# A nanobody on the strand face of a lipocalin-like protein

## The starting design and how it sits

The target is a lipocalin-like domain-containing protein from Tamlana; the sequence used here may be one domain of it. The binder is a nanobody of 114 residues. Every structure and every binding outcome described here is computed by a model, not measured in an experiment. Residues are numbered sequentially along each chain as shown.

Target sequence: MKKVVVLFVVLSSFLWSCSGDSENGSNQETDALVGTWVAQNIETTGTATFEVLDQNITAPIAGEGYDVDFSLTFSENPNNYTTEGSFGLEISVTYLFQTVSERIDDQEFLGNGTWSKDGNVLTITENGETTVLTISELTNTSLVLTAQETETITEDGLTYESEFDLEVSFVKQ

Starting design: QVQLVESGGGLVQVGGSLRLSCVVSGSYSFLSPMGWYRQAPGKRREMVADILLLSLTFYAGSVKGRFTISRDNAKKTSYLQMNNVKPEDTGVYYCRLLYGGAYWGQGTQVTVSS

Predicted starting complex, target first:
Amino acid sequence: MKKVVVLFVVLSSFLWSCSGDSENGSNQETDALVGTWVAQNIETTGTATFEVLDQNITAPIAGEGYDVDFSLTFSENPNNYTTEGSFGLEISVTYLFQTVSERIDDQEFLGNGTWSKDGNVLTITENGETTVLTISELTNTSLVLTAQETETITEDGLTYESEFDLEVSFVKQ
Amino acid sequence: QVQLVESGGGLVQVGGSLRLSCVVSGSYSFLSPMGWYRQAPGKRREMVADILLLSLTFYAGSVKGRFTISRDNAKKTSYLQMNNVKPEDTGVYYCRLLYGGAYWGQGTQVTVSS
Repeated sequence: MKKVVVLFVVLSSFLWSCSGDSENGSNQETDALVGTWVAQNIETTGTATFEVLDQNITAPIAGEGYDVDFSLTFSENPNNYTTEGSFGLEISVTYLFQTVSERIDDQEFLGNGTWSKDGNVLTITENGETTVLTISELTNTSLVLTAQETETITEDGLTYESEFDLEVSFVKQ
Repeated sequence: QVQLVESGGGLVQVGGSLRLSCVVSGSYSFLSPMGWYRQAPGKRREMVADILLLSLTFYAGSVKGRFTISRDNAKKTSYLQMNNVKPEDTGVYYCRLLYGGAYWGQGTQVTVSS
């Protein structure tokens, strides 16, 4: 259906099934990214800022995964990725020294699609939508993906700004 | 794709109460600002209430103390409780979500009669 959260973002696009070929094994020199990665942790931190009725409100926001139970599989030739499983995310907002939290169950990470890599820049595409991630760590056994997203929306006297950092850590299966 | 559907509008007598609902379908962040706006005939659409950051609420001066905005993230729903309504509250009420852009519902008519 749709991915959630990776960018805290934004439009879901629809849906053209890619009935391309899958399942082409790579032969010789396999990229270290290729394989199945089991998620260990997902975290996000950021701030949200509002200007409304002549007030500026800035609040730190933190998110932490719970019941993390998903995997991410990369293949090549062709470069496809798939995800399976889900996680929960607990979001906490702190304002005026008080913290409120809310949990969201059964979130999916990234969906399924294609990928390309250029150095530490990982680009994935699902249904024509691209997401750019940073490979902050890649070894034979460890993968850390990070992303940063900013947003500014002004509508009818409300200005909303947000900046979030995401980090997801994996171990190779 | 995000879609918003308002409901609960109708005819209400001056001094009465009405509760509007807005259901969001599609992708949704419960941190996304949700709001209610209204448009009277011949006037610009104006802010009525906004709810930010899970629970922070803001109201236009003309409705403060009479209207209450709330949200239920489990149901992907925002509510506007309108109490002690006045003739100037007549108009089409729209819900709005800020999630990567601004999304608007189709509106629900509220008519206050004496």

The binder lies against a face built mostly from target strands, where hydrophobic residues such as F50, I91, V93 and Y160 sit among acidic ones such as E102, E151 and E155. From CDR1, F30 rests on the target's I91, E102 and I104, L31 on I61 and I91, and P33 on F50 and Y160. CDR2 brings a run of leucines: L52 and L53 meet F50, L53 and L54 share V93, and L56 meets Y95. CDR3 covers another edge, with L98 on I153 and L158, G100 bonded through its backbone to E151, and A102 against E155. This design is the first incumbent, and each candidate below is compared with the incumbent of its moment.

## CDR1 and its partners in CDR2 and CDR3

The first candidate carries F30P and L98G. By the model it is much less likely to bind, and the incumbent stays. F30 had covered I91, E102 and I104, while L98 had covered I153 and L158; the model now finds no placement it trusts. A likely reason is the loss of two large hydrophobic side chains, though their shares cannot be separated.

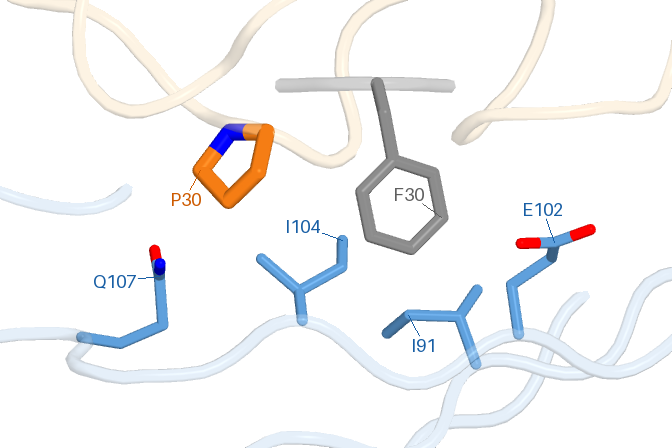
F30P, with the old side chain gray, the new one orange, and target residues I91, E102, I104 and Q107 blue. These views use one predicted model apiece and draw its polar contacts as dashes; the discussion ignores those that don't recur across predictions.

Next come P33T and R96Y. This candidate, too, is much less likely to bind, by the model, and is set aside. P33 had sat on the target's F50 and Y160, whereas R96 only grazed L158. No dependable pose remains to compare. Threonine's polar hydroxyl may suit the aromatic pair less well, but R96Y could also contribute.

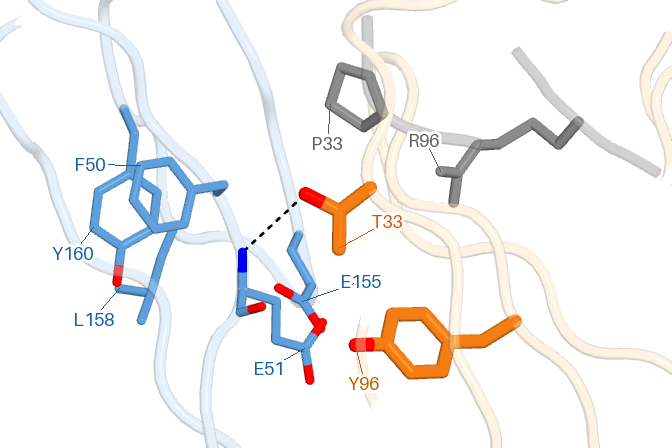
P33T and R96Y, with target residues F50, E51, E155, L158 and Y160.

The following candidate pairs F30Y with A102Y, and the model makes it less likely to bind, so the incumbent holds. Before the swaps, F30 lay on I91, E102 and I104, and A102 on E155; afterwards the model is unsure how the binder sits. Tyrosine at 30 keeps the ring but adds a polar hydroxyl, which may be unwelcome near I91 and I104.

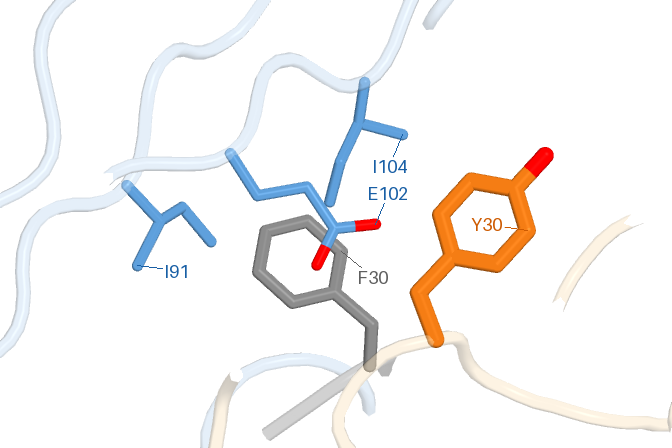
F30Y, with target residues I91, E102 and I104.

F30N and L56F are tried together. The result is much less likely to bind, by the model, and is not carried forward. F30 had the same three partners as before, and L56 had packed on the target's Y95; neither new side chain gets a reliable position. Since phenylalanine at 56 is still hydrophobic, asparagine's polar amide at 30 is the easier suspect, but only a suspect.

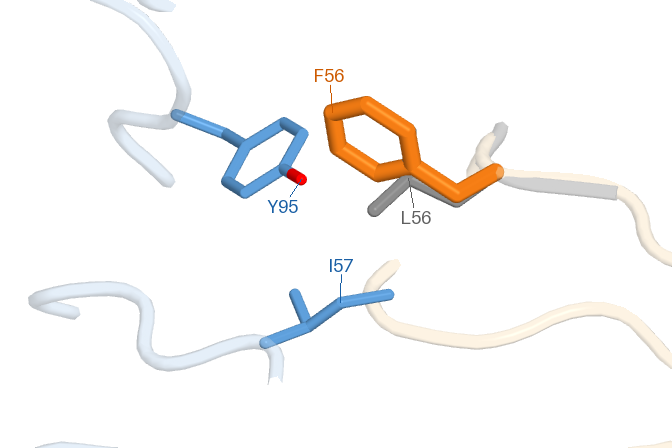
L56F, laid onto the earlier design's pose, with target residues I57 and Y95.

F30L and G100R make up the next candidate, which is more likely to bind, by the model, and becomes the incumbent. L30 keeps only I104 of the old F30 contacts. At 100, the backbone bond to E151 remains, and the arginine side chain adds a hydrogen bond to the backbone of the target's S12. That added polar reach, which glycine lacks, may account for part of the gain.

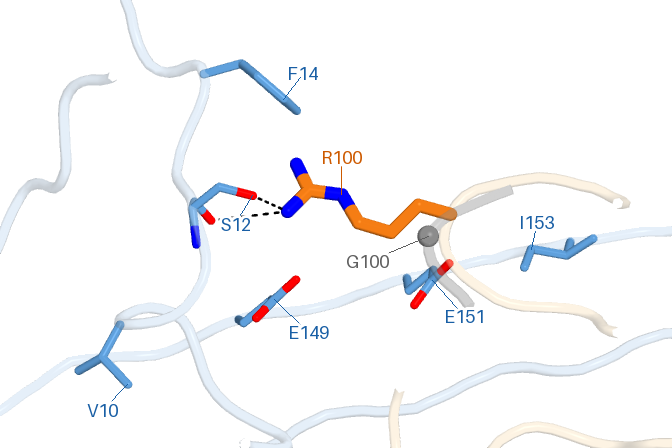
G100R, with target residues V10, S12, F14, E149, E151 and I153.

## CDR2 and the tip of CDR3

A candidate with L56V and Y99S is less likely to bind, by the model, and the incumbent stays. L56 had touched I57 and Y95; V56 holds only Y95. Y99 had grazed E151 and I153, and S99 grazes I153 alone. R100 also loses its bond to S12. Smaller side chains at both positions probably leave less surface covered.

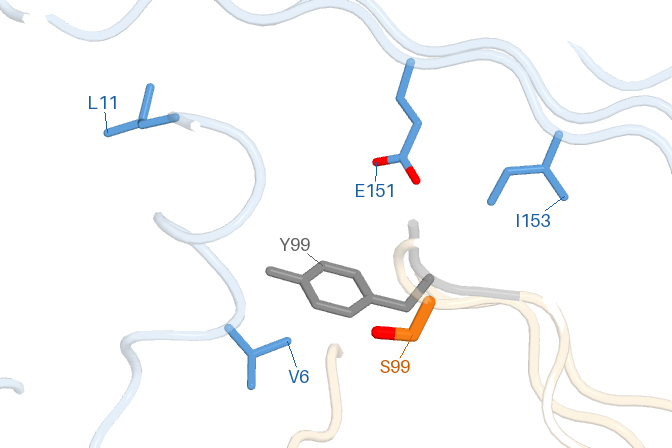
Y99S, with target residues V6, L11, E151 and I153.

L53M is then combined with R100Y. By the model, binding becomes much less likely, and the swaps are dropped. L53 had packed on the target's F50 and V93, and R100 had held S12 and E151; no clear arrangement replaces them. Methionine remains hydrophobic, so the loss of arginine's positive charge near acidic E151 may matter more.

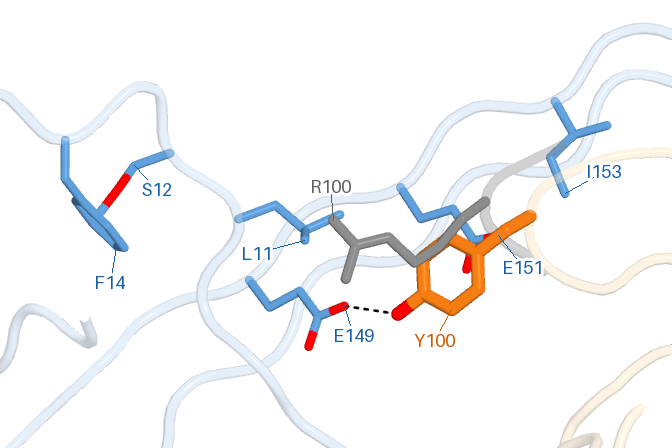
R100Y, with target residues L11, S12, F14, E149, E151 and I153.

With S29V and L54Y, the candidate is much less likely to bind, by the model, and the incumbent is kept. S29 had only brushed V5, while L54 had packed on V93, V100 and E102. The new pose is too uncertain to read. Tyrosine brings a polar hydroxyl towards the two valines, which is a plausible cost.

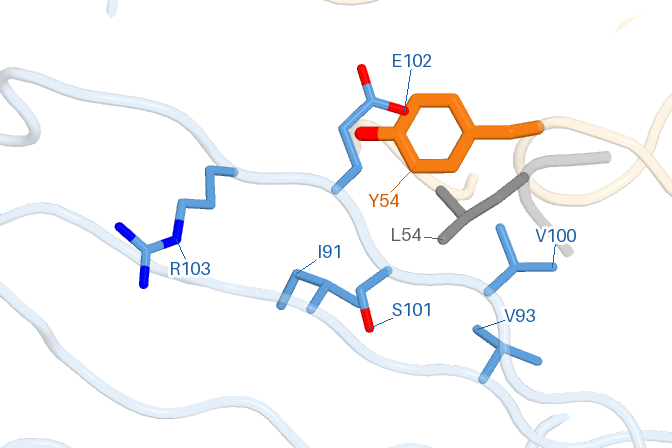
L54Y, laid onto the earlier design's pose, with target residues I91, V93, V100, S101, E102 and R103.

Y99I and A102K give a candidate that is less likely to bind, by the model, so nothing changes hands. Y99 had grazed E151 and I153, and A102 had rested on E155. Lysine's positive charge might be expected to suit that glutamate, yet no trustworthy pose shows them paired. The contacts do not explain the result.

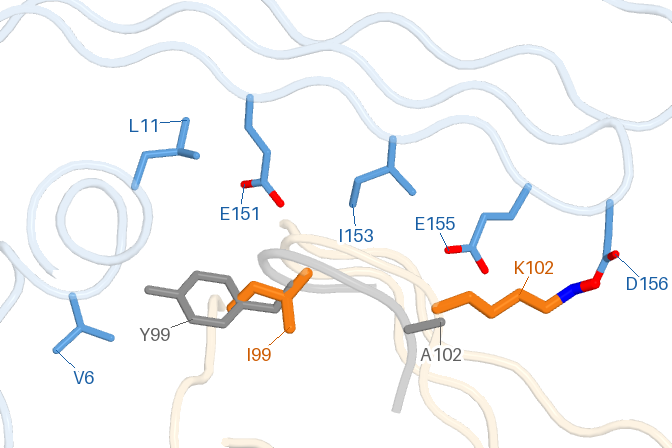
A102K and Y99I, with target residues V6, L11, E151, I153, E155 and D156.

## The hydrophobic stretch beneath CDR1 and CDR2

Now L31F and A102S are introduced, and the model rates the candidate less likely to bind; the incumbent stands. Locally, contacts grow: F31 keeps I61, I91 and F164, adds L7, and forms a backbone hydrogen bond to Y160, while S102 trades packing on E155 for a hydrogen bond. L30 and L54 also reach I91. Elsewhere, the binder's R45 loses its salt bridge with D156, and R100 its bond to S12. Those lost polar contacts may outweigh the gains.

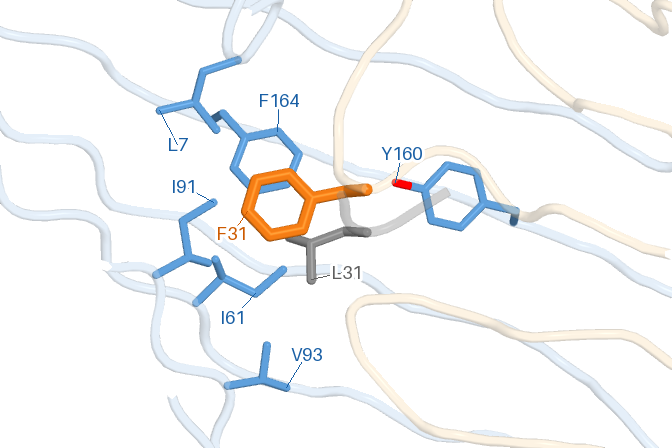
L31F, with target residues L7, I61, I91, V93, Y160 and F164.

L53V and L54F form the next candidate. It is much more likely to bind, by the model, and becomes the incumbent. V53 gives up F50, keeps V93 and gains I61. F54 still covers V93, V100 and E102, and adds I91 and S101. The whole pose shifts: M47 reaches V52, D50 reaches F50, and L52 moves from F50 to A48, while R100 loses S12 and W104 loses E155. Phenylalanine's larger hydrophobic surface probably helps, though V53 and the shift may share in the gain.

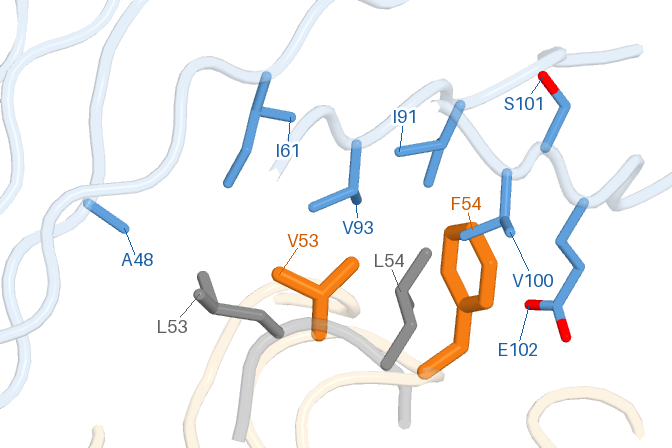
L54F and L53V, with target residues A48, I61, I91, V93, V100, S101 and E102.

The candidate with L56K and G101Y is much less likely to bind, by the model, and goes no further. In the incumbent, L56 lies on V93 and Y95, and G101 just grazes E151 and I153; with the swaps, the model cannot settle the interface. A charged lysine is probably a poor replacement for leucine beside that valine.

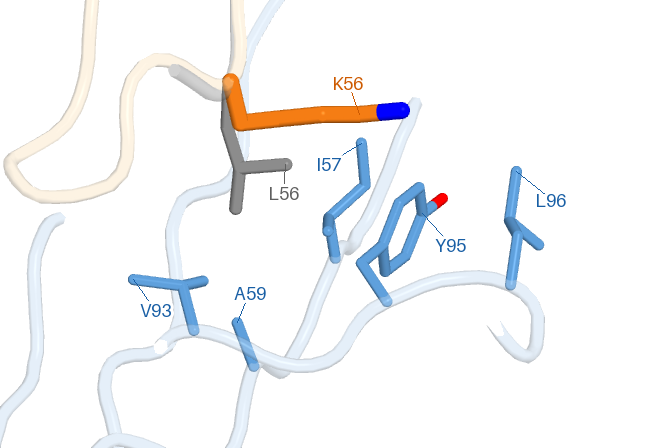
L56K, laid onto the earlier design's pose, with target residues I57, A59, V93, Y95 and L96.

L52T and L56Y come next, and binding is again much less likely, by the model; the incumbent is unchanged. L52 had packed on A48 and Y160, and L56 on V93 and Y95. Neither replacement is placed with confidence. Both swaps put a hydroxyl where a purely hydrophobic side chain had been, a likely drawback.

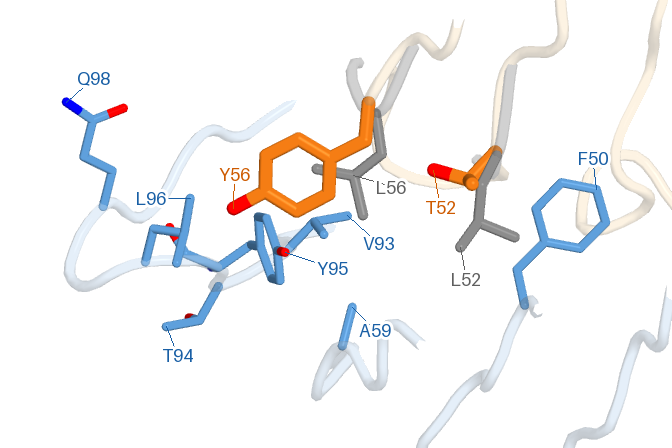
L56Y and L52T, laid onto the earlier design's pose, with target residues F50, A59, V93, T94, Y95, L96 and Q98.

P33I and F54A produce a candidate much less likely to bind, by the model, so the incumbent remains. P33 had lain on F50 and Y160, and F54 on I91, V93, V100, S101 and E102. The pose is no longer dependable. Isoleucine is still hydrophobic, so the likelier loss is F54's large side chain, which alanine cannot replace.

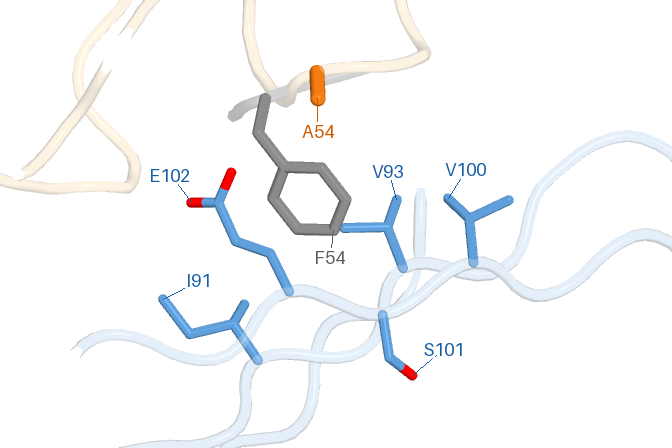
F54A, laid onto the earlier design's pose, with target residues I91, V93, V100, S101 and E102.

## Both ends of CDR1, and positions 54, 59 and 100

L31G and Y59F are tested together; the candidate is much less likely to bind, by the model, and is left behind. L31 had packed on I61, I91 and F164, while the binder's Y59 barely met the target's L53. No firm pose survives. Glycine has no side chain to cover those three hydrophobic residues, which probably hurts.

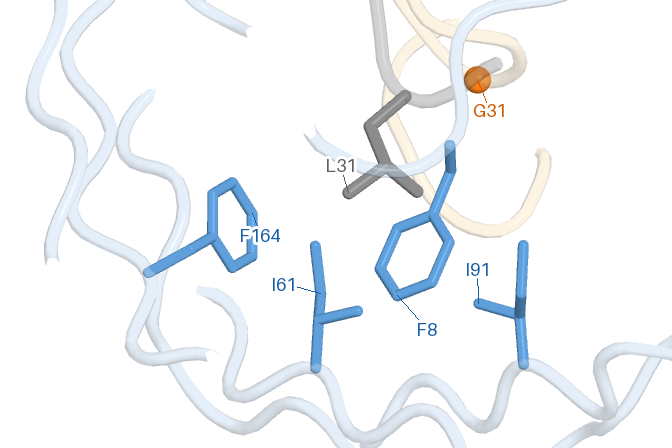
L31G, laid onto the earlier design's pose, with target residues F8, I61, I91 and F164.

In the next candidate, S27D joins L30S. It is much less likely to bind, by the model, and the incumbent stays. S27 had no lasting contact with the target, and L30 had packed on I104. The model offers no secure placement for either new residue. Small, polar serine is probably a weak partner for I104, though the negative charge added at 27 cannot be ruled out.

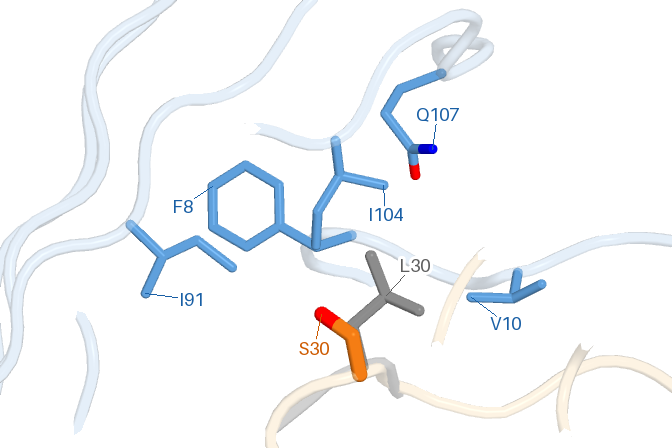
L30S, laid onto the earlier design's pose, with target residues F8, V10, I91, I104 and Q107.

F54L and R100S follow, giving a candidate much less likely to bind, by the model; it is not adopted. L54 keeps I91, V93 and E102 but loses V100 and S101. R100 had packed on V4 and formed a salt bridge with E129; S100 retains only the backbone bond to E151. The pose shifts as well: L52 swaps A48 for F50, L31 leaves F164, and F58 leaves F50. Losing arginine's charge opposite E129 is one likely cost, alongside the smaller residue at 54.

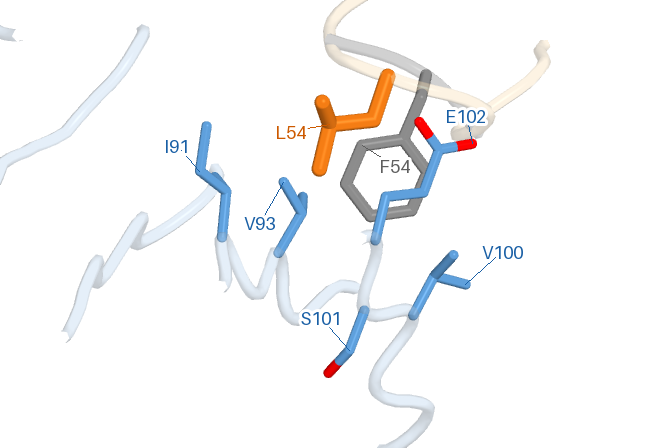
F54L, with target residues I91, V93, V100, S101 and E102.

L31M is paired with Y59M, and this candidate is more likely to bind, by the model, so it becomes the incumbent. M31 packs on the same I61, I91 and F164, and M59 only grazes the target's L53, as Y59 did. The visible changes lie elsewhere: the Y37 side chain hydrogen-bonds to the backbone of D156, and M47 reaches G157 and L158. These may help, but the contacts do not show how the swaps bring them about.

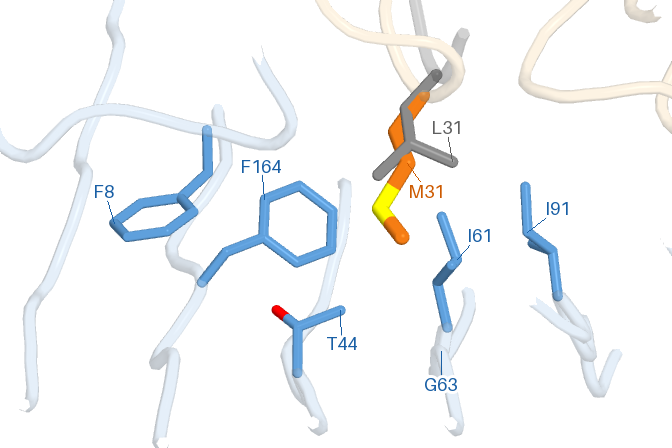
L31M, with target residues F8, T44, I61, G63, I91 and F164.

That last incumbent is the overall best, and by the model it is much more likely to bind than the starting design. It carries F30L, L31M, L53V, L54F, Y59M and G100R.

Final design: QVQLVESGGGLVQVGGSLRLSCVVSGSYSLMSPMGWYRQAPGKRREMVADILVFSLTFMAGSVKGRFTISRDNAKKTSYLQMNNVKPEDTGVYYCRLLYRGAYWGQGTQVTVSS

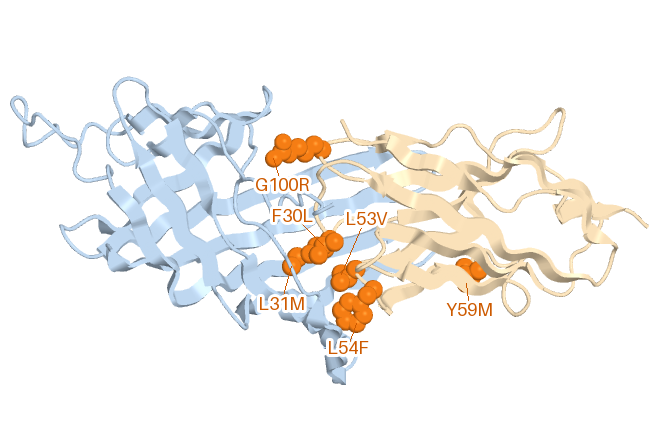
The whole final complex, with the target pale blue, the binder pale orange, and the side chains that differ from the start shown as orange spheres.

## What this target wants from a binder

The predictions favor a hydrophobic core from CDR1 and CDR2, framed by a few well-placed polar contacts. Every candidate changed two residues, so each lesson about a single position is provisional.

In CDR1, position 30 seems to want a plain hydrophobic side chain: leucine is in the best design, while proline, tyrosine, asparagine and serine all came with losses. Position 31 accepts leucine or methionine over I61, I91 and F164; glycine is best avoided, and phenylalanine brought no benefit despite extra contacts. P33 is worth keeping on F50 and Y160, since neither threonine nor isoleucine arrived in a better candidate.

In CDR2, position 54 favors phenylalanine over I91, V93 and V100. Leucine served earlier designs but fared badly when put back alongside R100S, and tyrosine and alanine also came with large losses. Valine suits position 53 in the best design, and leucine at 52 and 56 is the safest choice, with polar or charged replacements especially doubtful.

In CDR3, L98 covers I153, L158 and Y160. Arginine at 100 pairs with E129 while its backbone holds E151, and both tyrosine and serine there accompanied large losses. Small A102 is worth keeping beside E155: tyrosine, lysine and serine all came with losses, so matching the glutamate's charge or polarity is not enough by itself. In the framework, R45's salt bridge with D156 and N73's hydrogen bond to E102 complete the predicted interface and are sensible to preserve.